# Nanobody mutations at the interface with L-rhamnose mutarotase

The nanobody covers a surface of an actinomycete L-rhamnose mutarotase where helices, a strand and loops meet, mixing aromatic and aliphatic side chains with polar groups and exposed backbone.

Target sequence: MVSTPTVDQILNDTTQKSDSRCGFVLRVREDKLDEYLQAHCHVWEEMRDALSRSGWRNYSLFVDPETAVVFGYFEADDVWQAMNCMENEEINTKWQAEMAQYFVQPDGGTNYFLSQYFYLQ

Starting nanobody: DVQLVESGGGLVQPGGSLRLSCVASGFDLILYPMGWVRQAPGKGLEWVSEIFFAFIITYADSVKGRFAISRDNAKNTLYLQMNRLKPEDTAVYYCARGEDGPSGKFYAGQGTQVTVSS

Every structure and the direction of every binding change come from computation, and none has been checked by experiment. Each mutant is compared with the reference, the best design up to that point. Mutations are always in the binder, and residues are numbered sequentially along each chain, not by an antibody scheme.

## p.Pro33Ser/p.Phe55Pro

In the starting design, Pro33 only grazes target residues Thr110 to Phe113, and Phe55 rests against target Glu87 and Thr93. The mutant gives a predicted gain and becomes the reference. Ser33 hydrogen-bonds to the backbone of target Asn111, while Pro55 keeps the Glu87 contact. The new bond plausibly helps, since proline cannot donate one, but the mutations are not tested separately.

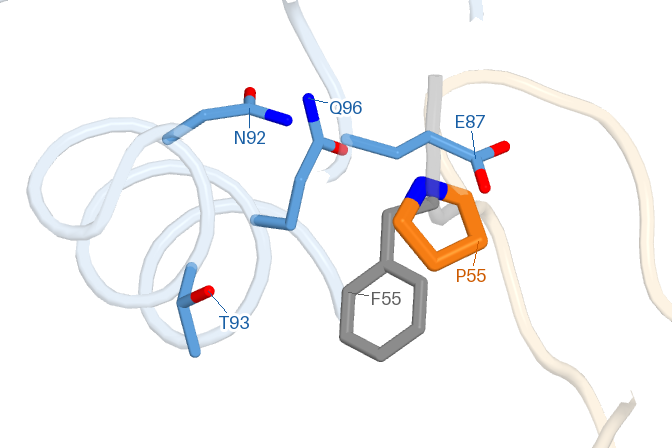
Close-up of p.Phe55Pro, with the old side chain gray, the new one orange, and target Glu87, Asn92, Thr93 and Gln96 blue. Each close-up shows one of several predicted models, with close polar atoms joined by dashes; the discussion ignores those that don't recur across predictions.

## p.Asp28Gly/p.Leu31Asp/p.Tyr32Trp

Asp28 and Leu31 lie against target Trp80, Leu31 also meets target Met83 and Lys17, and Tyr32 touches that lysine. Predicted binding is about the same, and the reference stays. Asp31 retains Trp80, whereas Gly28 and Trp32 make little contact. New hydrogen bonds elsewhere, to the backbone of target Thr110 and Asn111, may compensate.

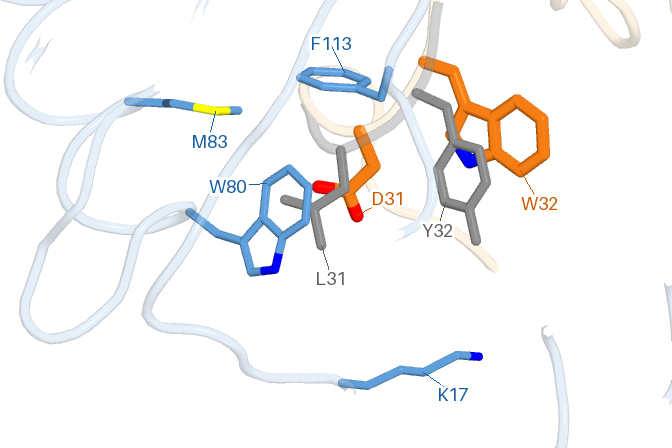
p.Leu31Asp/p.Tyr32Trp beside target Lys17, Trp80, Met83 and Phe113.

## p.Ala54His/p.Tyr59Thr/p.Gly101Phe

The backbone of Ala54 hydrogen-bonds to target Glu87 and Asn92, that of Gly101 bonds to target Phe113, and binder Tyr59 skims target Gln105 and Pro106. The result is a predicted loss. His54 reaches target Trp56, but the Glu87 and Phe113 bonds disappear, as does a salt bridge from binder Asp100 to target Lys17. Bulky replacements for small residues may displace these loops.

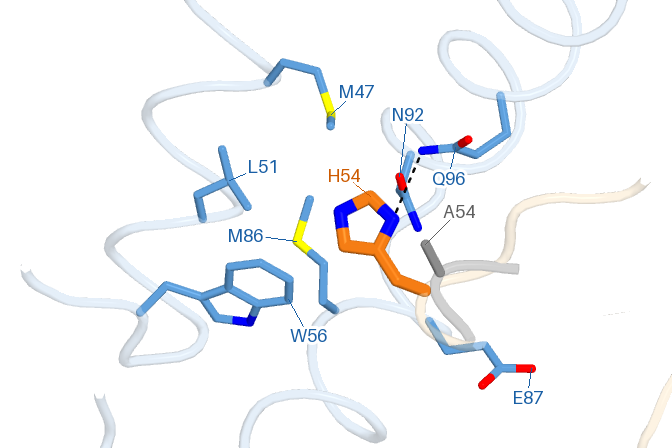
p.Ala54His near target Trp56, Glu87 and Asn92.

## p.Phe52Arg/p.Tyr59Ser

Phe52 sits among target Phe24, Leu26, Asn111, Tyr112 and Phe113, while binder Tyr59 is peripheral. This pair brings a predicted loss. Arg52 bonds to the backbone of target Val104 but keeps only Asn111 of the former partners, and Ser59 has no stable contact. Placing a charge in a largely hydrophobic patch is the likely cost.

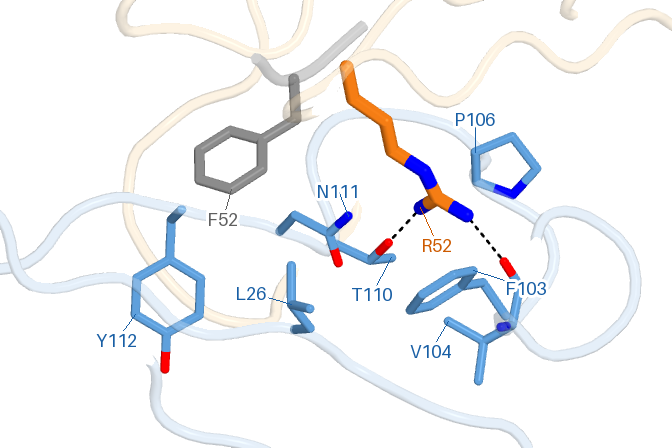
p.Phe52Arg with target Leu26, Val104, Asn111 and Tyr112.

## p.Ser33Leu/p.Phe52Leu

Ser33 holds the backbone of target Asn111, next to the patch that Phe52 fills. The prediction is essentially unchanged, so neither mutation is kept. Leu33 gives up the hydrogen bond, and Leu52 still contacts target Asn111, Tyr112 and Phe113. Leucine apparently preserves enough nonpolar packing at 52, and the serine bond seems dispensable in this combination.

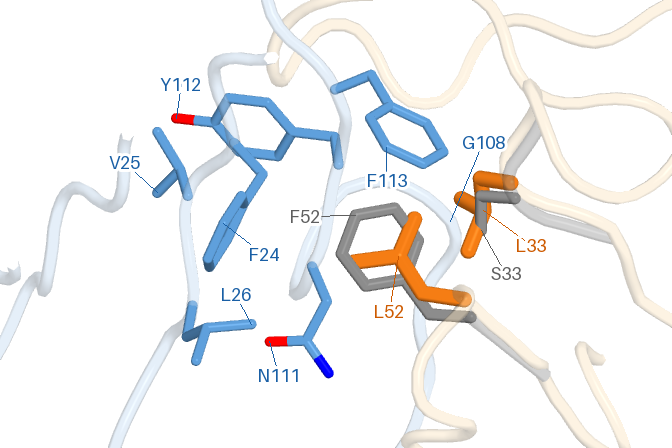
p.Ser33Leu/p.Phe52Leu with target Phe24, Leu26, Asn111, Tyr112 and Phe113.

## p.Leu31Lys/p.Phe53Ile

Leu31 contacts target Lys17, Trp80 and Met83, and Phe53 nestles among target Phe24, Trp56, Phe74, Met83 and Phe113. A predicted gain makes this mutant the reference. Lys31 keeps Trp80, Ile53 loses only Phe74, and binder Ala54 now meets target Trp56. A smaller residue at 53 may let the loop settle closer, although its share of the gain is not isolated.

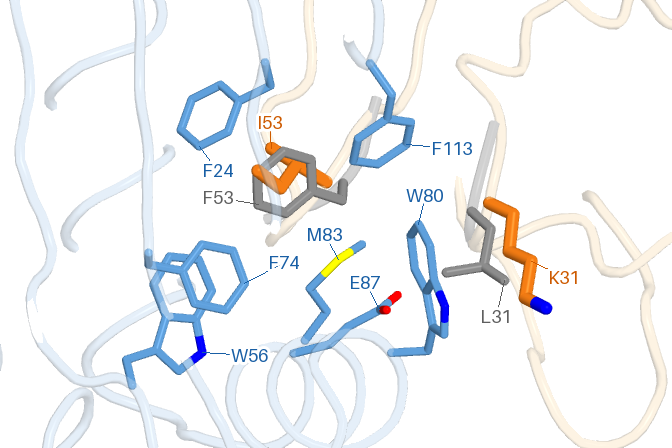
p.Leu31Lys/p.Phe53Ile among target Phe24, Trp56, Trp80, Met83 and Phe113.

## p.Ile56Asn/p.Gly104Met

Ile56 leans on target Leu26 and Phe103, while Gly104 brushes target Gly108 and Gly109. The predicted loss is large. Asn56 hydrogen-bonds to target Asn111 but leaves Phe103, Met104 meets target Asp107, and binder Ala54 loses its packing with target Trp56 and its bond to target Asn92. A polar amide probably suits this greasy surface poorly, though the methionine may contribute.

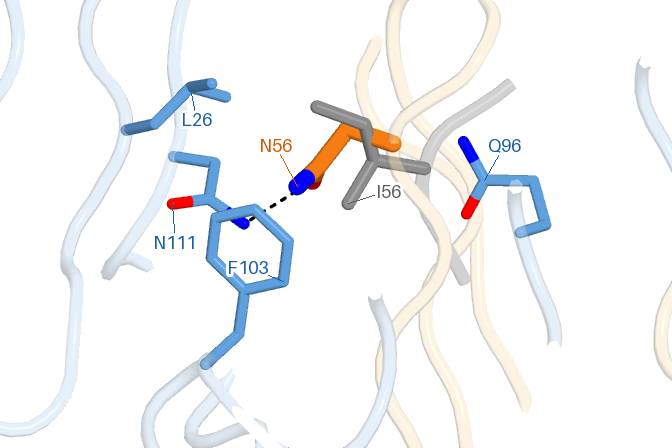
p.Ile56Asn with target Leu26, Gln96, Phe103 and Asn111.

## p.Ile53Asp/p.Pro55Lys/p.Asp100Tyr

Ile53 contacts target Phe24, Trp56, Met83 and Phe113, Pro55 touches target Glu87, and Asp100 lies loosely by target Phe113 and Ser115. The mutant shows a large predicted loss. It cannot be placed reliably on the target, so its contacts are unknown. Burying aspartate among nonpolar side chains is one plausible cause.

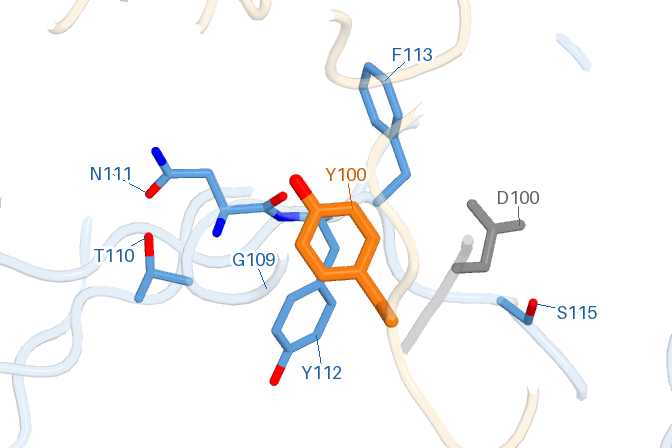
p.Asp100Tyr, with the mutant overlaid on the reference pose, near target Tyr112, Phe113 and Ser115.

## p.Gly101Arg/p.Pro102Asn

Both original residues face target Tyr112, Pro102 closely and Gly101 faintly. No appreciable change is predicted, and the reference stands. Asn102 maintains the tyrosine contact, and Arg101 forms a salt bridge with target Asp8. Such an ion pair may repay little more than the cost of shedding water.

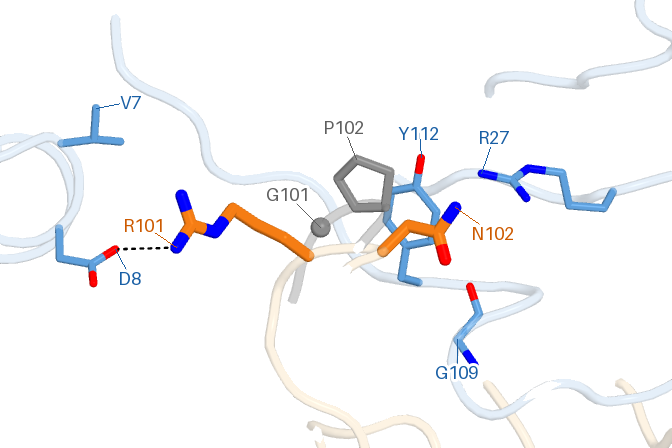
p.Gly101Arg/p.Pro102Asn near target Asp8, Arg27 and Tyr112.

## p.Ile53Met/p.Pro55Ile/p.Ile56Phe

Ile53 occupies the cluster around target Phe24, Pro55 adjoins target Glu87, and Ile56 covers target Leu26 and Phe103. Together the mutations produce a predicted loss. Met53 trades target Trp56 for Phe74, Ile55 contacts Trp56 as binder Ala54 leaves it, and Phe56 keeps the isoleucine's partners. All the replacements are hydrophobic, so shape may be at fault, but the contacts offer no clear explanation.

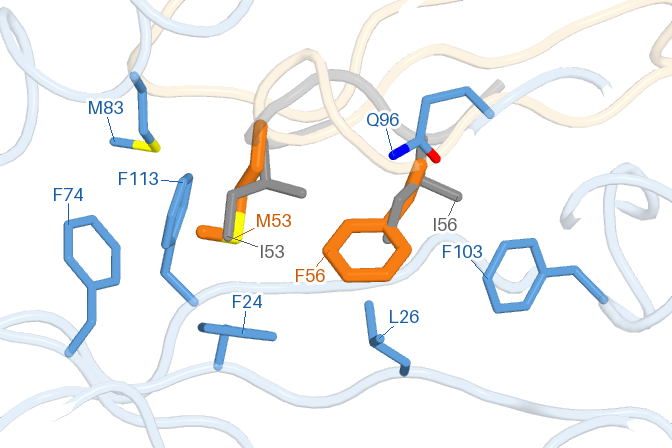
p.Ile53Met/p.Ile56Phe with target Phe24, Leu26, Phe74 and Phe103.

## p.Phe52Leu/p.Ile53Met/p.Pro55Phe

Phe52 and Ile53 share target Phe24 and Phe113, whereas Pro55 touches only target Glu87. The combination yields a predicted gain and is carried forward as the reference. Leu52 and Met53 retain those aromatic partners, and Phe55 enters a pocket of target Met47, Leu51, Trp56, Tyr59, Met86 and Trp95.

Filling this hydrophobic pocket is the likeliest source of the gain. The starting design also has Phe55, but outside the pocket, which suggests that the surrounding binder residues determine where the ring can go.

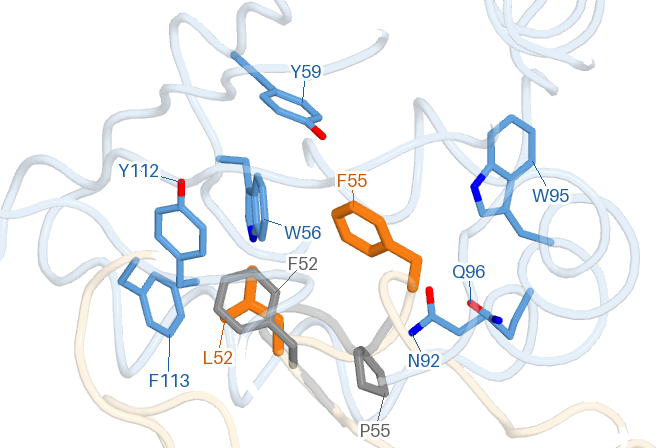
p.Phe52Leu/p.Pro55Phe with target Trp56, Tyr59, Trp95, Tyr112 and Phe113.

## p.Ile56Gly/p.Tyr59Ile

Ile56 now lies against target Phe24, Leu26 and Asn111, and binder Tyr59 remains at the margin by target Pro106. A predicted loss follows. Gly56 offers only a backbone hydrogen bond to target Gln96, and Ile59 stays marginal. As with asparagine at 56, the removal of nonpolar packing probably matters most.

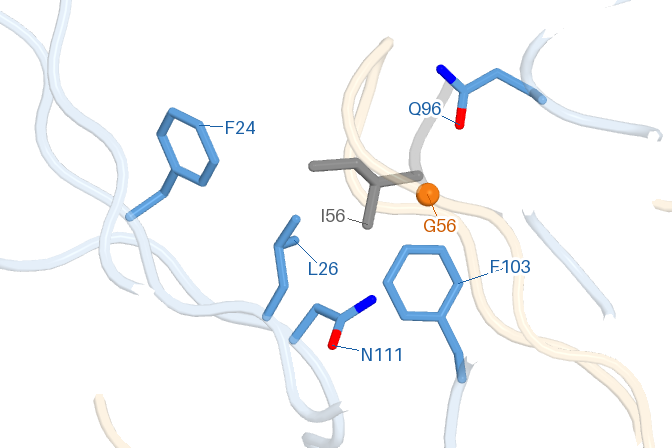
p.Ile56Gly beside target Phe24, Leu26, Gln96 and Asn111.

## p.Lys31Glu/p.Asp100Asn/p.Phe106Tyr

Lys31 rests on target Trp80, Asp100 hydrogen-bonds to target Ser115, and Phe106 has no consistent partner. Predicted binding holds roughly level, leaving the reference in place. Glu31 and Asn100 reproduce the old contacts, and Tyr106 remains unengaged. Charge therefore appears to matter little at 31 and 100.

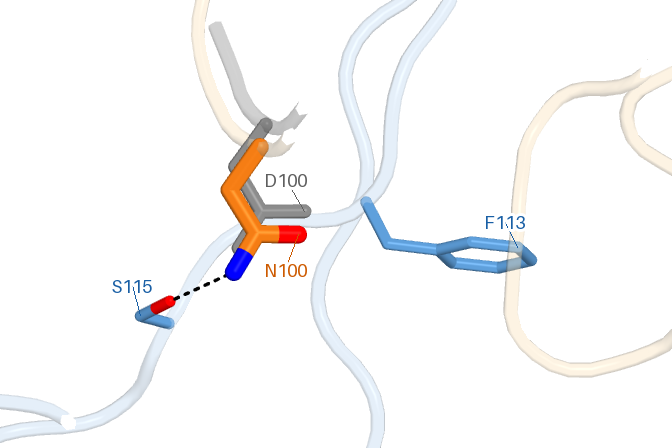
p.Asp100Asn next to target Phe113 and Ser115.

## p.Glu50Asp/p.Phe55Leu

Glu50 hydrogen-bonds to target Gly108 and Thr110, and Phe55 fills the hydrophobic pocket. Shrinking both leads to a predicted loss. Asp50 scarcely reaches the target, Leu55 keeps only target Trp56 and Tyr59 of the pocket lining, and binder Ser33 loses its bond to target Asn111. Insufficient reach at either position could be responsible.

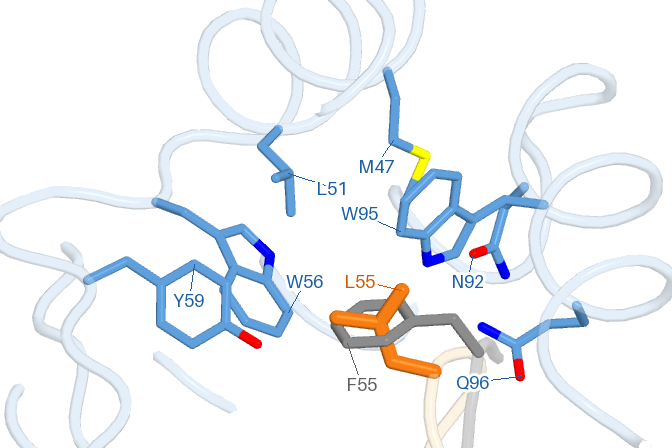
p.Phe55Leu among target Met47, Leu51, Trp56, Tyr59 and Trp95.

## p.Lys31Glu/p.Ser33Pro

Lys31 contacts target Trp80, and Ser33 bonds to the backbone of target Asn111. The outcome is a predicted loss. Glu31 keeps Trp80, but Pro33 cannot make the serine's bond, and binder Asp100 releases target Ser115. Because Glu31 is tolerated in an earlier mutant, proline is the more likely cause.

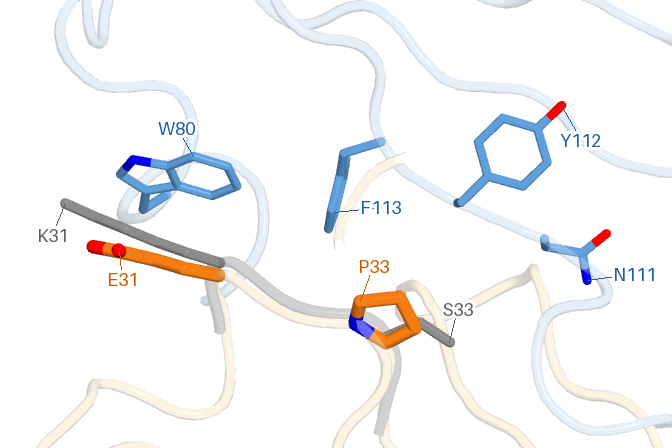
p.Lys31Glu/p.Ser33Pro with target Trp80, Asn111, Tyr112 and Phe113.

## p.Ser33Pro/p.Phe55Ile

Ser33 engages target Asn111, while Phe55 reaches the pocket around target Trp56 and Trp95. This mutant registers a predicted loss. Pro33 again lacks the hydrogen bond, and Ile55 lies outside the pocket, against target Phe24, Leu26 and Met83. Both changes may contribute, with the short, branched isoleucine a poor substitute for a flat ring.

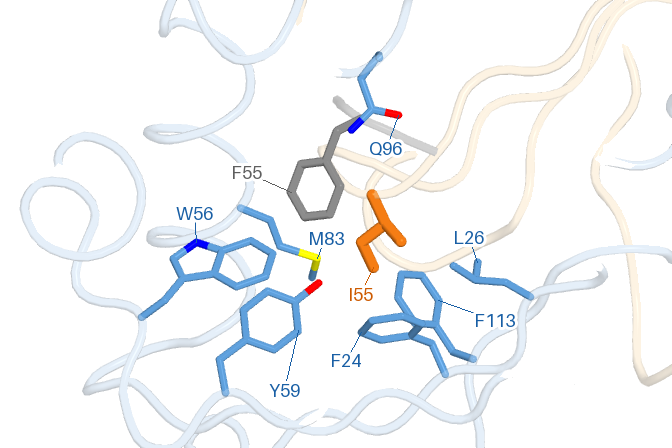
p.Phe55Ile near target Phe24, Leu26, Trp56, Met83 and Gln96.

## The final design and the target's preferences

The best design is the p.Phe52Leu/p.Ile53Met/p.Pro55Phe mutant, which differs from the start by p.Leu31Lys/p.Pro33Ser/p.Phe52Leu/p.Phe53Met. It shows a large predicted gain over the start, and its interface is modelled with confidence.

Final nanobody: DVQLVESGGGLVQPGGSLRLSCVASGFDLIKYSMGWVRQAPGKGLEWVSEILMAFIITYADSVKGRFAISRDNAKNTLYLQMNRLKPEDTAVYYCARGEDGPSGKFYAGQGTQVTVSS

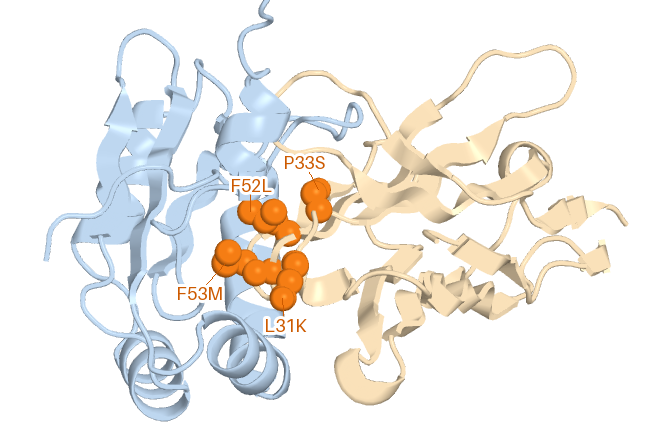
The whole final complex, with the target pale blue, the binder pale orange and side chains that differ from the start as orange spheres.

The predictions favor a hydrophobic binder loop from 52 to 56 as the core of the interface. Leucine or phenylalanine at 52, methionine or isoleucine at 53, and isoleucine at 56 cover the surface around target Phe24, Leu26 and Phe113. Alanine suits 54, and phenylalanine suits 55 when its neighbors let it enter the pocket by target Trp56 and Trp95.

Around this core, the predictions favor binder Ser33 and Glu50, which hydrogen-bond to the target loop from Gly108 to Asn111. Binder Ile30, Arg71 and Asn73 contact the target helix spanning Trp80 to Glu87, though no mutant tests them, and position 31 accepts either charge. The changes to avoid, each seen only alongside other mutations, are charge at 52 or 53, asparagine or glycine at 56, proline at 33, a shorter acid at 50, and a smaller aliphatic side chain in place of the pocket-bound Phe55.